Biochemist: The target is antibiotic biosynthesis monooxygenase from Rhodospirillales: MFVIVAEFLIKPEKIADFHKVIGKQAEASVAEEAGCLQFDVVQSEENPAAFILYEVYANAAAFDEDHITIPRFEKFLAEANTMVAEDPLVRRMTRIFANAE

The starting antibody Fv, numbered sequentially along each chain, is: VH: DVQLQESGPSLVKPSQTLSLTCSVTGDSITGLFWSWIRKFPGNRLEYMGFVLFNNFAYYNPSLKSRISITRDTSKNQYYLDLNSVTTEDTATYYCANFFLEYWGQGTLVTVSA VL: DIVLTQSPATLSVTPGNSVSLSCRASQSIDDFLHWYQQKSHESPRLLIKYATTLESGIPSRFSGSGSGTDFTLSINSVETEDFGMYFCQQSYQTPKTFGGGTKLEIK

In silico complex, binder last:
Amino acid sequence: MFVIVAEFLIKPEKIADFHKVIGKQAEASVAEEAGCLQFDVVQSEENPAAFILYEVYANAAAFDEDHITIPRFEKFLAEANTMVAEDPLVRRMTRIFANAE
Amino acid sequence: DVQLQESGPSLVKPSQTLSLTCSVTGDSITGLFWSWIRKFPGNRLEYMGFVLFNNFAYYNPSLKSRISITRDTSKNQYYLDLNSVTTEDTATYYCANFFLEYWGQGTLVTVSA
Amino acid sequence: DIVLTQSPATLSVTPGNSVSLSCRASQSIDDFLHWYQQKSHESPRLLIKYATTLESGIPSRFSGSGSGTDFTLSINSVETEDFGMYFCQQSYQTPKTFGGGTKLEIK
């Protein structure tokens, strides 16, 4: 399984807006993209402006050729760009272990 | 008022690497994402790719093995490297934001022996 | 890749008259079609985004219509500064692709 881990730092006044935007992106990604298997969003308890996205894809192409190439991704970027305090940090990973559902 | 400016060589020899810089002035570009586009003789435009935050990039499959797009936010600049050029890479090269709203003035790069 | 076919390749018009430029997509792209103007020795200039939305600072004589596969850029009462190349561009699917252009020239 191919994994994207994305770290977002959000402007304090935009945290509530980001909850709505990322929740919608996460739900739609799993519902509408066959290759997006999981999309979890967590918020730091120490810093409420800090978020981590844990995204699981069937393979790298499901992200590189599908997720980032569709209209929903462009619209998400346009909204998120107004909310971030700094550039997000995105890492490409391989999931080497997962418990059963 | 955001302005983009391409810079680099106007002449490159076949088999070499074409390297261009896009400099952005007038406002901070933090959080924006950047594209390279080229226009061939005969008015054909080709989208080359974009760079997102921290070296995450998309490349047009037609160029994937030869292209690299990177950025340096401390300099407000991003870069195009195109390896192993041929005369078919002769074009005017543009930098632009991800949404293709702001474009540089373009720089003609000629590939010839 | 999504192919955009523009017609006509060249359109000659007398200033003051109105014109329409066509762009056809090889598959449905919903409203993810954008129009650009490029004059000689200049960079492309965004005119219309998402098929119908006029970009800020663009004269109201420009308008866009269509969805799916068939799109039209209309220029009502062409002015001398409107002559040049016009391109359509889709953002429905990466890579973004451009039409071959329509040259608008004085009759």

Structural biologist: All structures and changes in binding here are computed predictions, not laboratory measurements.

Biochemist: What does heavy F53->P/heavy N54->Y/light S91->M do?

Structural biologist: It ranks worse than the start, which remains the incumbent. In CDR-H2, heavy F53 lies against target D87, P88 and V90, and heavy N54 hydrogen-bonds to the V90 backbone. Light S91 only grazes target E74. The variant cannot be placed reliably. Proline may distort the loop and tyrosine may spoil the hydrogen bond, but their effects are inseparable here.

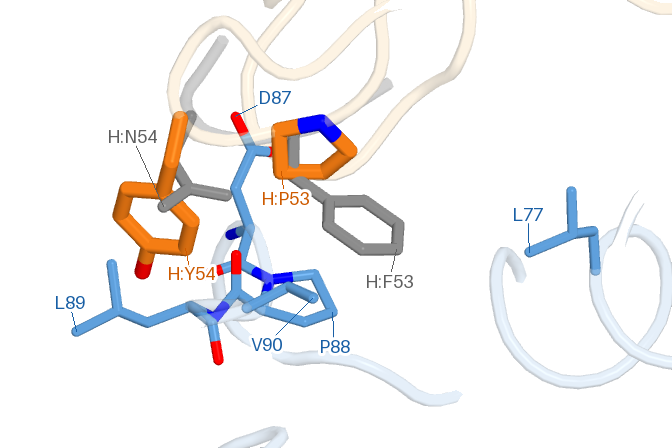
Heavy F53->P/heavy N54->Y laid onto the earlier pose near target D87, P88 and V90, with old side chains gray, new ones orange and target residues blue. In every panel, a dashed line is a polar contact in that particular model; the description keeps to bonds found in a majority of the models.

Biochemist: And heavy F50->I, in CDR-H2?

Structural biologist: Predicted binding is improved, making this the incumbent. The phenylalanine only brushed target I68, and isoleucine has no lasting contact, so the benefit seems indirect. Light F32 and light Y50 now meet target E74, the tyrosine with a hydrogen bond, while light T94 loses its backbone bond to target T69.

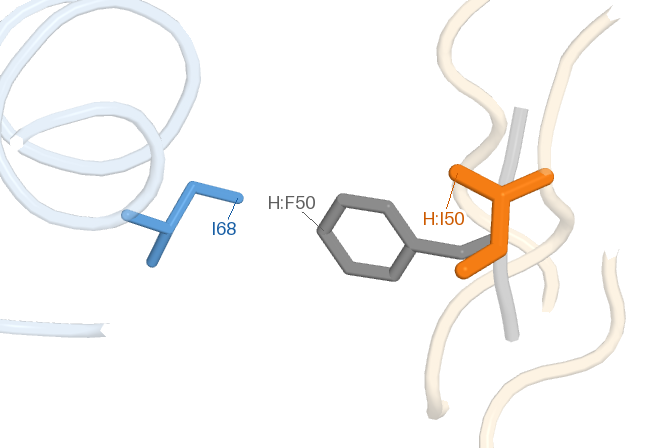
Heavy F50->I beside target I68.

Biochemist: What about heavy N54->G?

Structural biologist: It underperforms in silico and is dropped. In this incumbent the asparagine just skims target V90 and R92, yet without it the docking becomes uncertain. Such faint contacts explain little; glycine may loosen the loop.

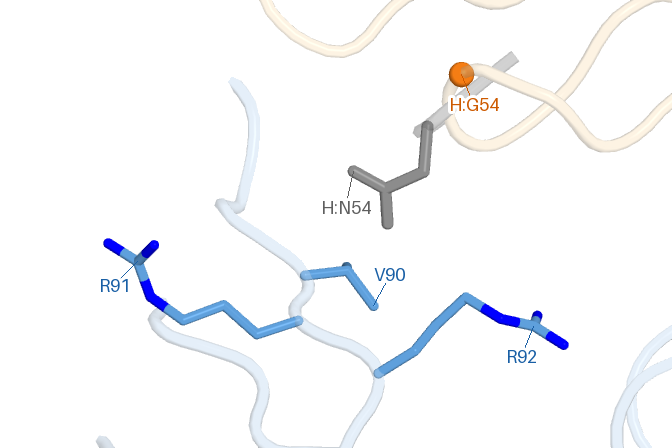
Heavy N54->G laid onto the earlier pose near target V90, R91 and R92.

Biochemist: How does heavy I29->V/heavy G31->S/heavy F53->Y fare?

Structural biologist: It ranks far worse, so the incumbent stays. In CDR-H1, heavy I29 grazes target D87 and the heavy G31 backbone hydrogen-bonds to it. Heavy F53 rests against target F63 and V90. No dependable arrangement emerges for the variant. A hydroxyl may suit that nonpolar patch poorly, or the CDR-H1 changes may disturb the bond.

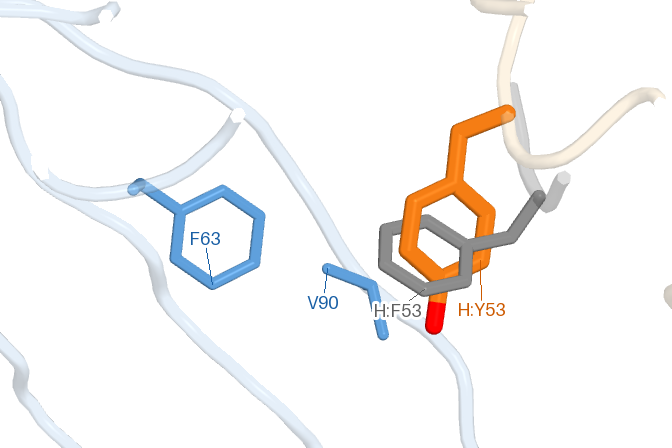
Heavy F53->Y laid onto the earlier pose beside target F63 and V90.

Biochemist: Take heavy F56->M/light F32->I/light Y92->I.

Structural biologist: That is predicted to bind much more weakly and is set aside. Heavy F56 hardly reaches target D64, but light F32 in CDR-L1 covers target P71, E74 and K75, and light Y92 in CDR-L3 also leans on P71. The variant's position is unresolved. Aromatic faces pair well with proline rings, so removing both from P71 is a plausible cause.

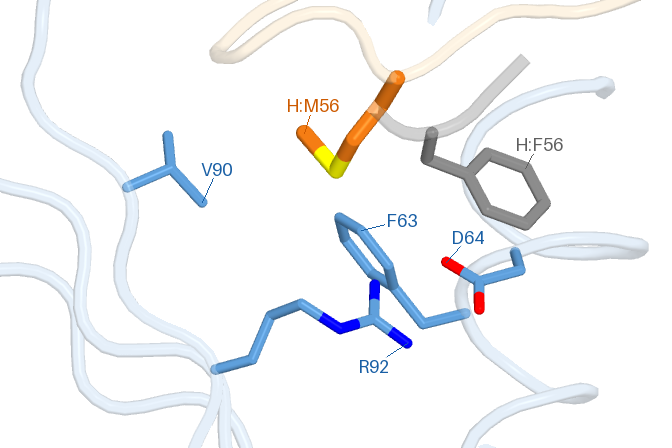
Heavy F56->M near target F63, D64, V90 and R92.

Biochemist: What happens with heavy T30->I/heavy I50->F/heavy F56->L?

Structural biologist: It outperforms in silico and becomes the incumbent. Heavy position 30 trades a backbone hydrogen bond to target D87 for isoleucine packing against the target loop at A85 and E86. The restored heavy F50 meets target I68, and heavy L56 reaches target F63 where phenylalanine only skimmed D64.

Heavy L52 also gains target F73 and L77, and heavy Y58 gains T69, although light D31 loses a salt bridge to K75 and light Y50 its packing against E74. Broader nonpolar contact probably outweighs those losses, but no single change can take the credit.

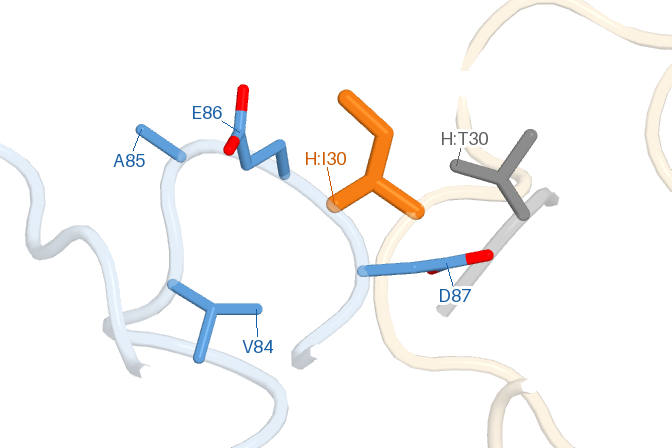
Heavy T30->I beside target A85, E86 and D87, with the old binder laid onto the new pose.

Biochemist: And heavy L32->K, in CDR-H1?

Structural biologist: Predicted binding is greatly reduced, and leucine stays. It only brushes target N81 and D87. Lysine might seem a natural partner for that aspartate, yet the prediction settles on no clear complex. The contacts don't explain this; perhaps the loop needs a nonpolar residue here.

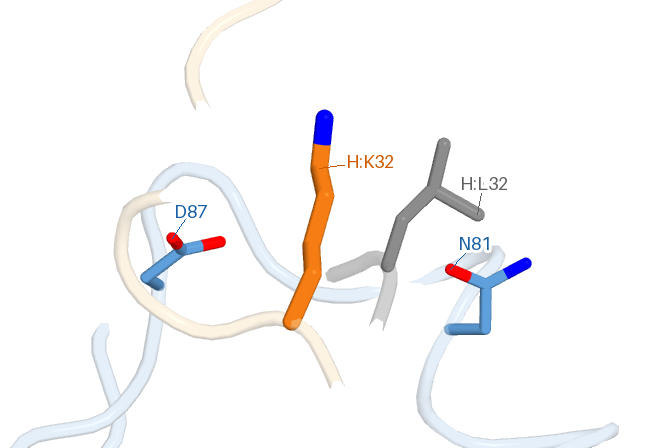
Heavy L32->K laid onto the earlier pose near target N81 and D87.

Biochemist: What of heavy N54->G/light F32->Y/light Y92->L?

Structural biologist: It ranks far worse, leaving the incumbent in place. Heavy N54 now lies along the target strand, touching L89 and hydrogen-bonding to the V90 backbone, while both light-chain rings contact target P71. The variant has no trustworthy placement, possibly because both ends of the interface are disturbed together.

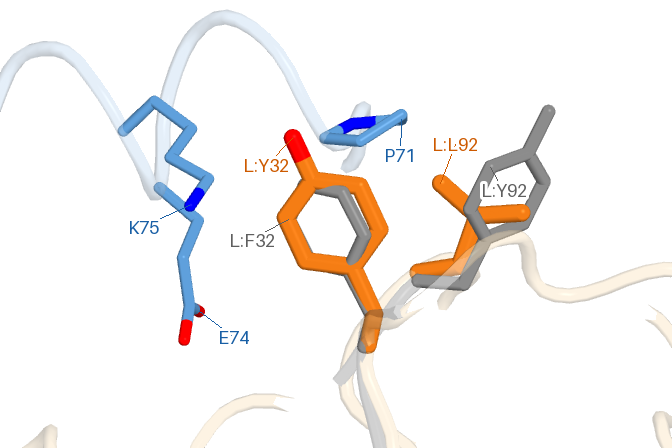
Light F32->Y/light Y92->L laid onto the earlier pose near target P71, E74 and K75.

Biochemist: And light Y92->L by itself?

Structural biologist: It is predicted to bind far more weakly and is not kept. The tyrosine's packing partner is target P71, and this change alone leaves the docking in doubt. Branched leucine probably cannot reproduce a flat ring lying against proline.

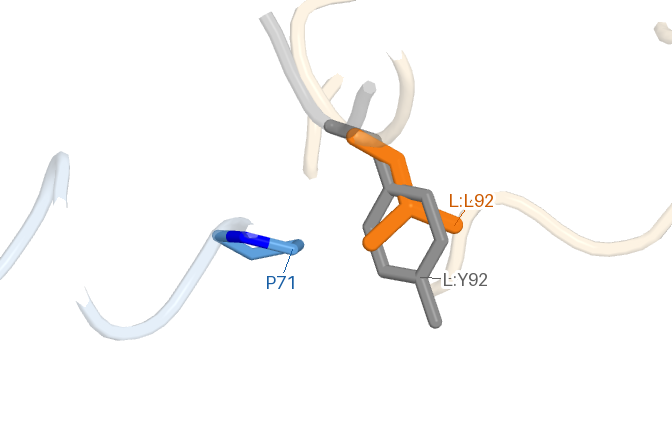
Light Y92->L beside target P71.

Biochemist: How about heavy F98->I, in CDR-H3?

Structural biologist: It ranks worse, so phenylalanine stays. The ring presses against L77 on the target's helix, whereas isoleucine only grazes L77 and E74. Heavy L32 gains a backbone hydrogen bond to target N81, but heavy L52 loses L77, light F32 loses E74 and light Y92 loses P71. The ring's reach seems to help seat both chains.

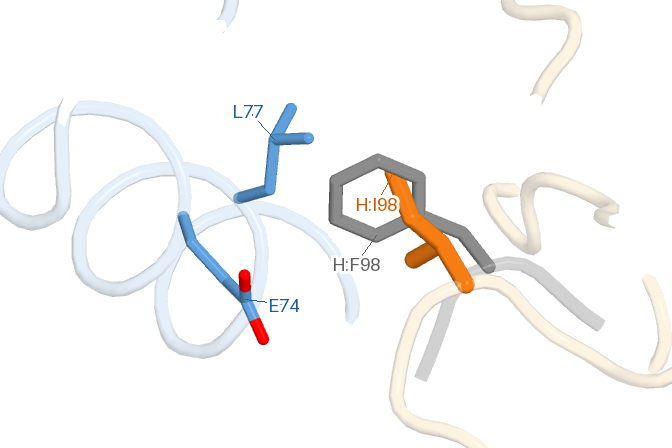
Heavy F98->I beside target E74 and L77.

Biochemist: What does heavy F33->G/light F32->L/light T94->A do?

Structural biologist: It ranks far better and takes over as incumbent. Heavy F33 sat against target L77. Glycine makes no persistent contact, but neighboring heavy L32 now nestles against target L77, N81 and P88, suggesting that removing the ring makes room for it.

Light L32 keeps target P71 and K75 while giving up E74. Light A94 retains both the packing and the backbone hydrogen bond with target T69, which needs no threonine hydroxyl. Heavy F99 loses target E74, and light Y50 loses K75. Which change matters most is unknown.

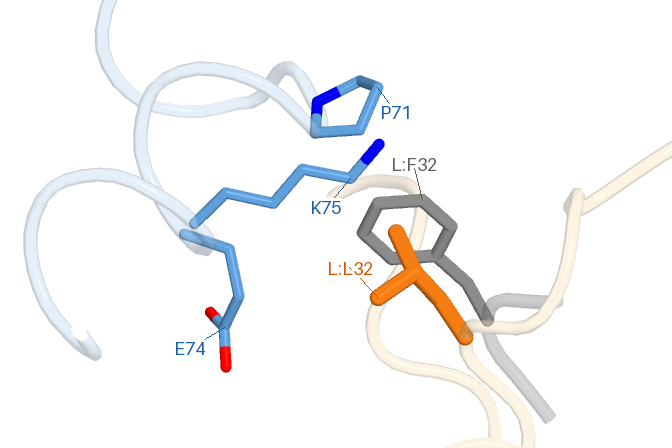
Light F32->L beside target P71, E74 and K75.

Biochemist: And heavy L32->K/heavy F99->S/light Y92->L?

Structural biologist: Predicted binding is reduced, and the incumbent holds. Heavy L32 contacts target L77, N81 and P88, with a backbone hydrogen bond to D87; lysine keeps only N81. Heavy F99 in CDR-H3 covers target L77, A78 and N81, whereas serine just brushes E74. Light L92 scarcely reaches target P71. New contacts from heavy I30 and heavy F50 apparently cannot replace so much nonpolar packing.

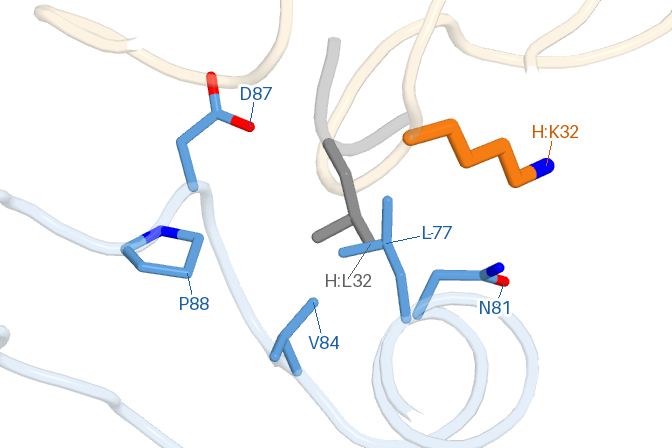
Heavy L32->K near target L77, N81, D87 and P88.

Biochemist: What does light Y92->L do alone on this incumbent?

Structural biologist: It underperforms in silico and is discarded. Leucine makes only glancing contact with target P71, which tyrosine covered. Light L32 also loses target K75 and light S91 loses E74, despite some heavy-chain gains. The tyrosine appears to steady the light chain against this helix.

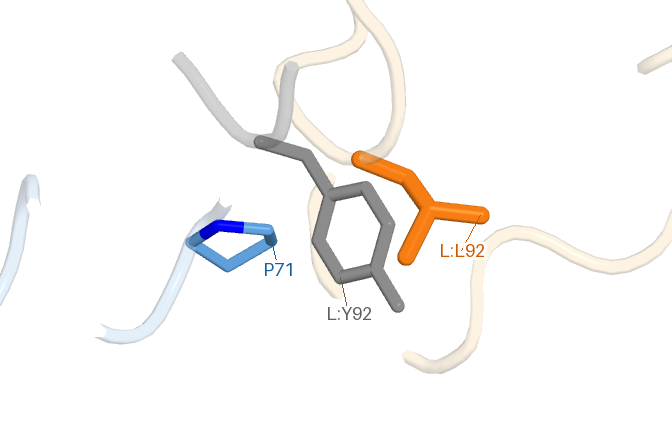
Light Y92->L next to target P71.

Biochemist: Consider heavy L32->Y/light S91->Y/light K96->R.

Structural biologist: It ranks far worse and goes no further. Heavy L32 fits against target L77, N81 and P88. In CDR-L3, light S91 touches target E74 and light K96 forms a salt bridge with it. The variant finds no convincing fit. Arginine keeps the charge, so crowding by the larger side chains is a reasonable guess, though none is tested alone.

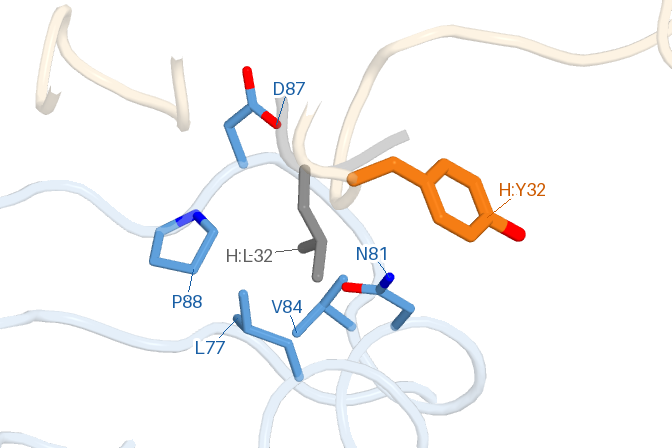
Heavy L32->Y near target L77, N81, D87 and P88.

Biochemist: And heavy N54->G on this incumbent?

Structural biologist: It is predicted to bind more weakly, so asparagine remains. Packing against target L89 and the hydrogen bond to the V90 backbone give way to faint contacts with D87, P88 and V90. Heavy L32 loses target L77 and P88 too, although heavy F53 picks up target F8. Asparagine probably both shapes its loop and anchors it to the strand.

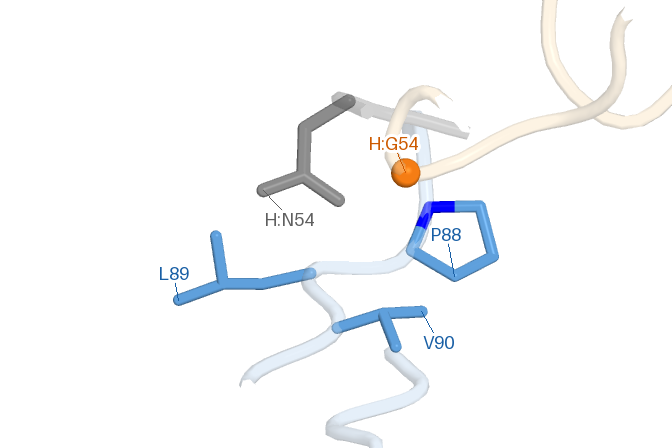
Heavy N54->G beside target P88, L89 and V90.

Biochemist: What about heavy L32->K/heavy A57->T/heavy F99->S?

Structural biologist: Predicted binding is sharply reduced, and the incumbent stands. The binder shifts on the target. Heavy K32 again keeps only target N81, and heavy S99 exchanges the ring's packing for a hydrogen bond to target E74. Heavy T57 skims target D64 and I68, where alanine had no regular contact. These additions seem poor compensation for uncovering target L77, which heavy L52 also leaves.

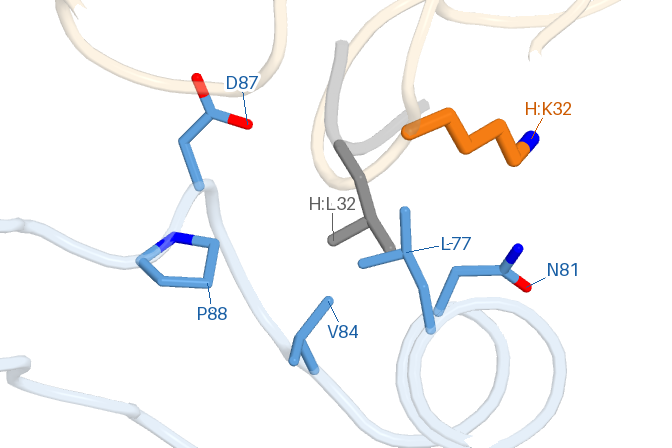
Heavy L32->K among target L77, N81, V84, D87 and P88.

Biochemist: Which design comes out best overall?

Structural biologist: The one carrying heavy T30->I/heavy F33->G/heavy F56->L/light F32->L/light T94->A, with heavy F50 restored. It ranks far better than the start, though its predicted interface is only moderately confident.

Its sequence is: VH: DVQLQESGPSLVKPSQTLSLTCSVTGDSIIGLGWSWIRKFPGNRLEYMGFVLFNNLAYYNPSLKSRISITRDTSKNQYYLDLNSVTTEDTATYYCANFFLEYWGQGTLVTVSA VL: DIVLTQSPATLSVTPGNSVSLSCRASQSIDDLLHWYQQKSHESPRLLIKYATTLESGIPSRFSGSGSGTDFTLSINSVETEDFGMYFCQQSYQAPKTFGGGTKLEIK

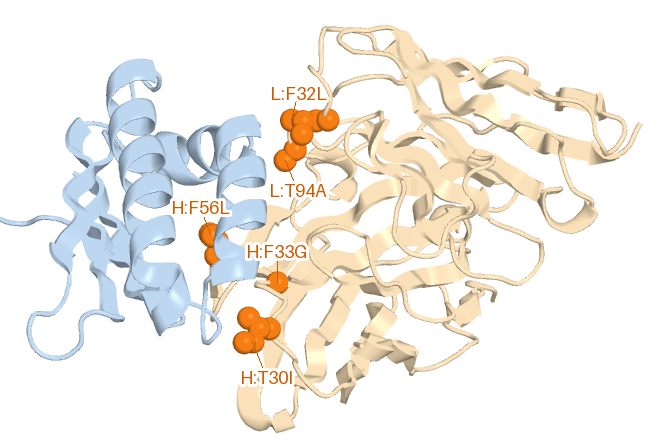
The whole final complex, with the target pale blue, the binder pale orange and side chains that differ from the start as orange spheres.

Biochemist: So what does this target want from a binder?

Structural biologist: The predictions favor nonpolar cover around target L77, supplied by leucines at heavy 32 and 52 and phenylalanines at heavy 53, 98 and 99. Heavy I30 and heavy L56 extend the packing to target E86 and to F63 and I68. Smaller residues at heavy 33 and light 32 and 94 are favored as a set.

Around that core, they favor tyrosine at light 92 against target P71, and asparagine at heavy 54 bonding to the V90 backbone. The best model also has backbone hydrogen bonds from heavy L32 to target D87 and light A94 to target T69, plus salt bridges from framework heavy R71 to D87 and light K96 to E74.

The clearest things to avoid, each ranking worse alone, are lysine at heavy 32, glycine at heavy 54, isoleucine at heavy 98 and leucine at light 92. Serine at heavy 99 and added bulk at heavy 32 or light 91 also look unfavorable, though only combined changes support that.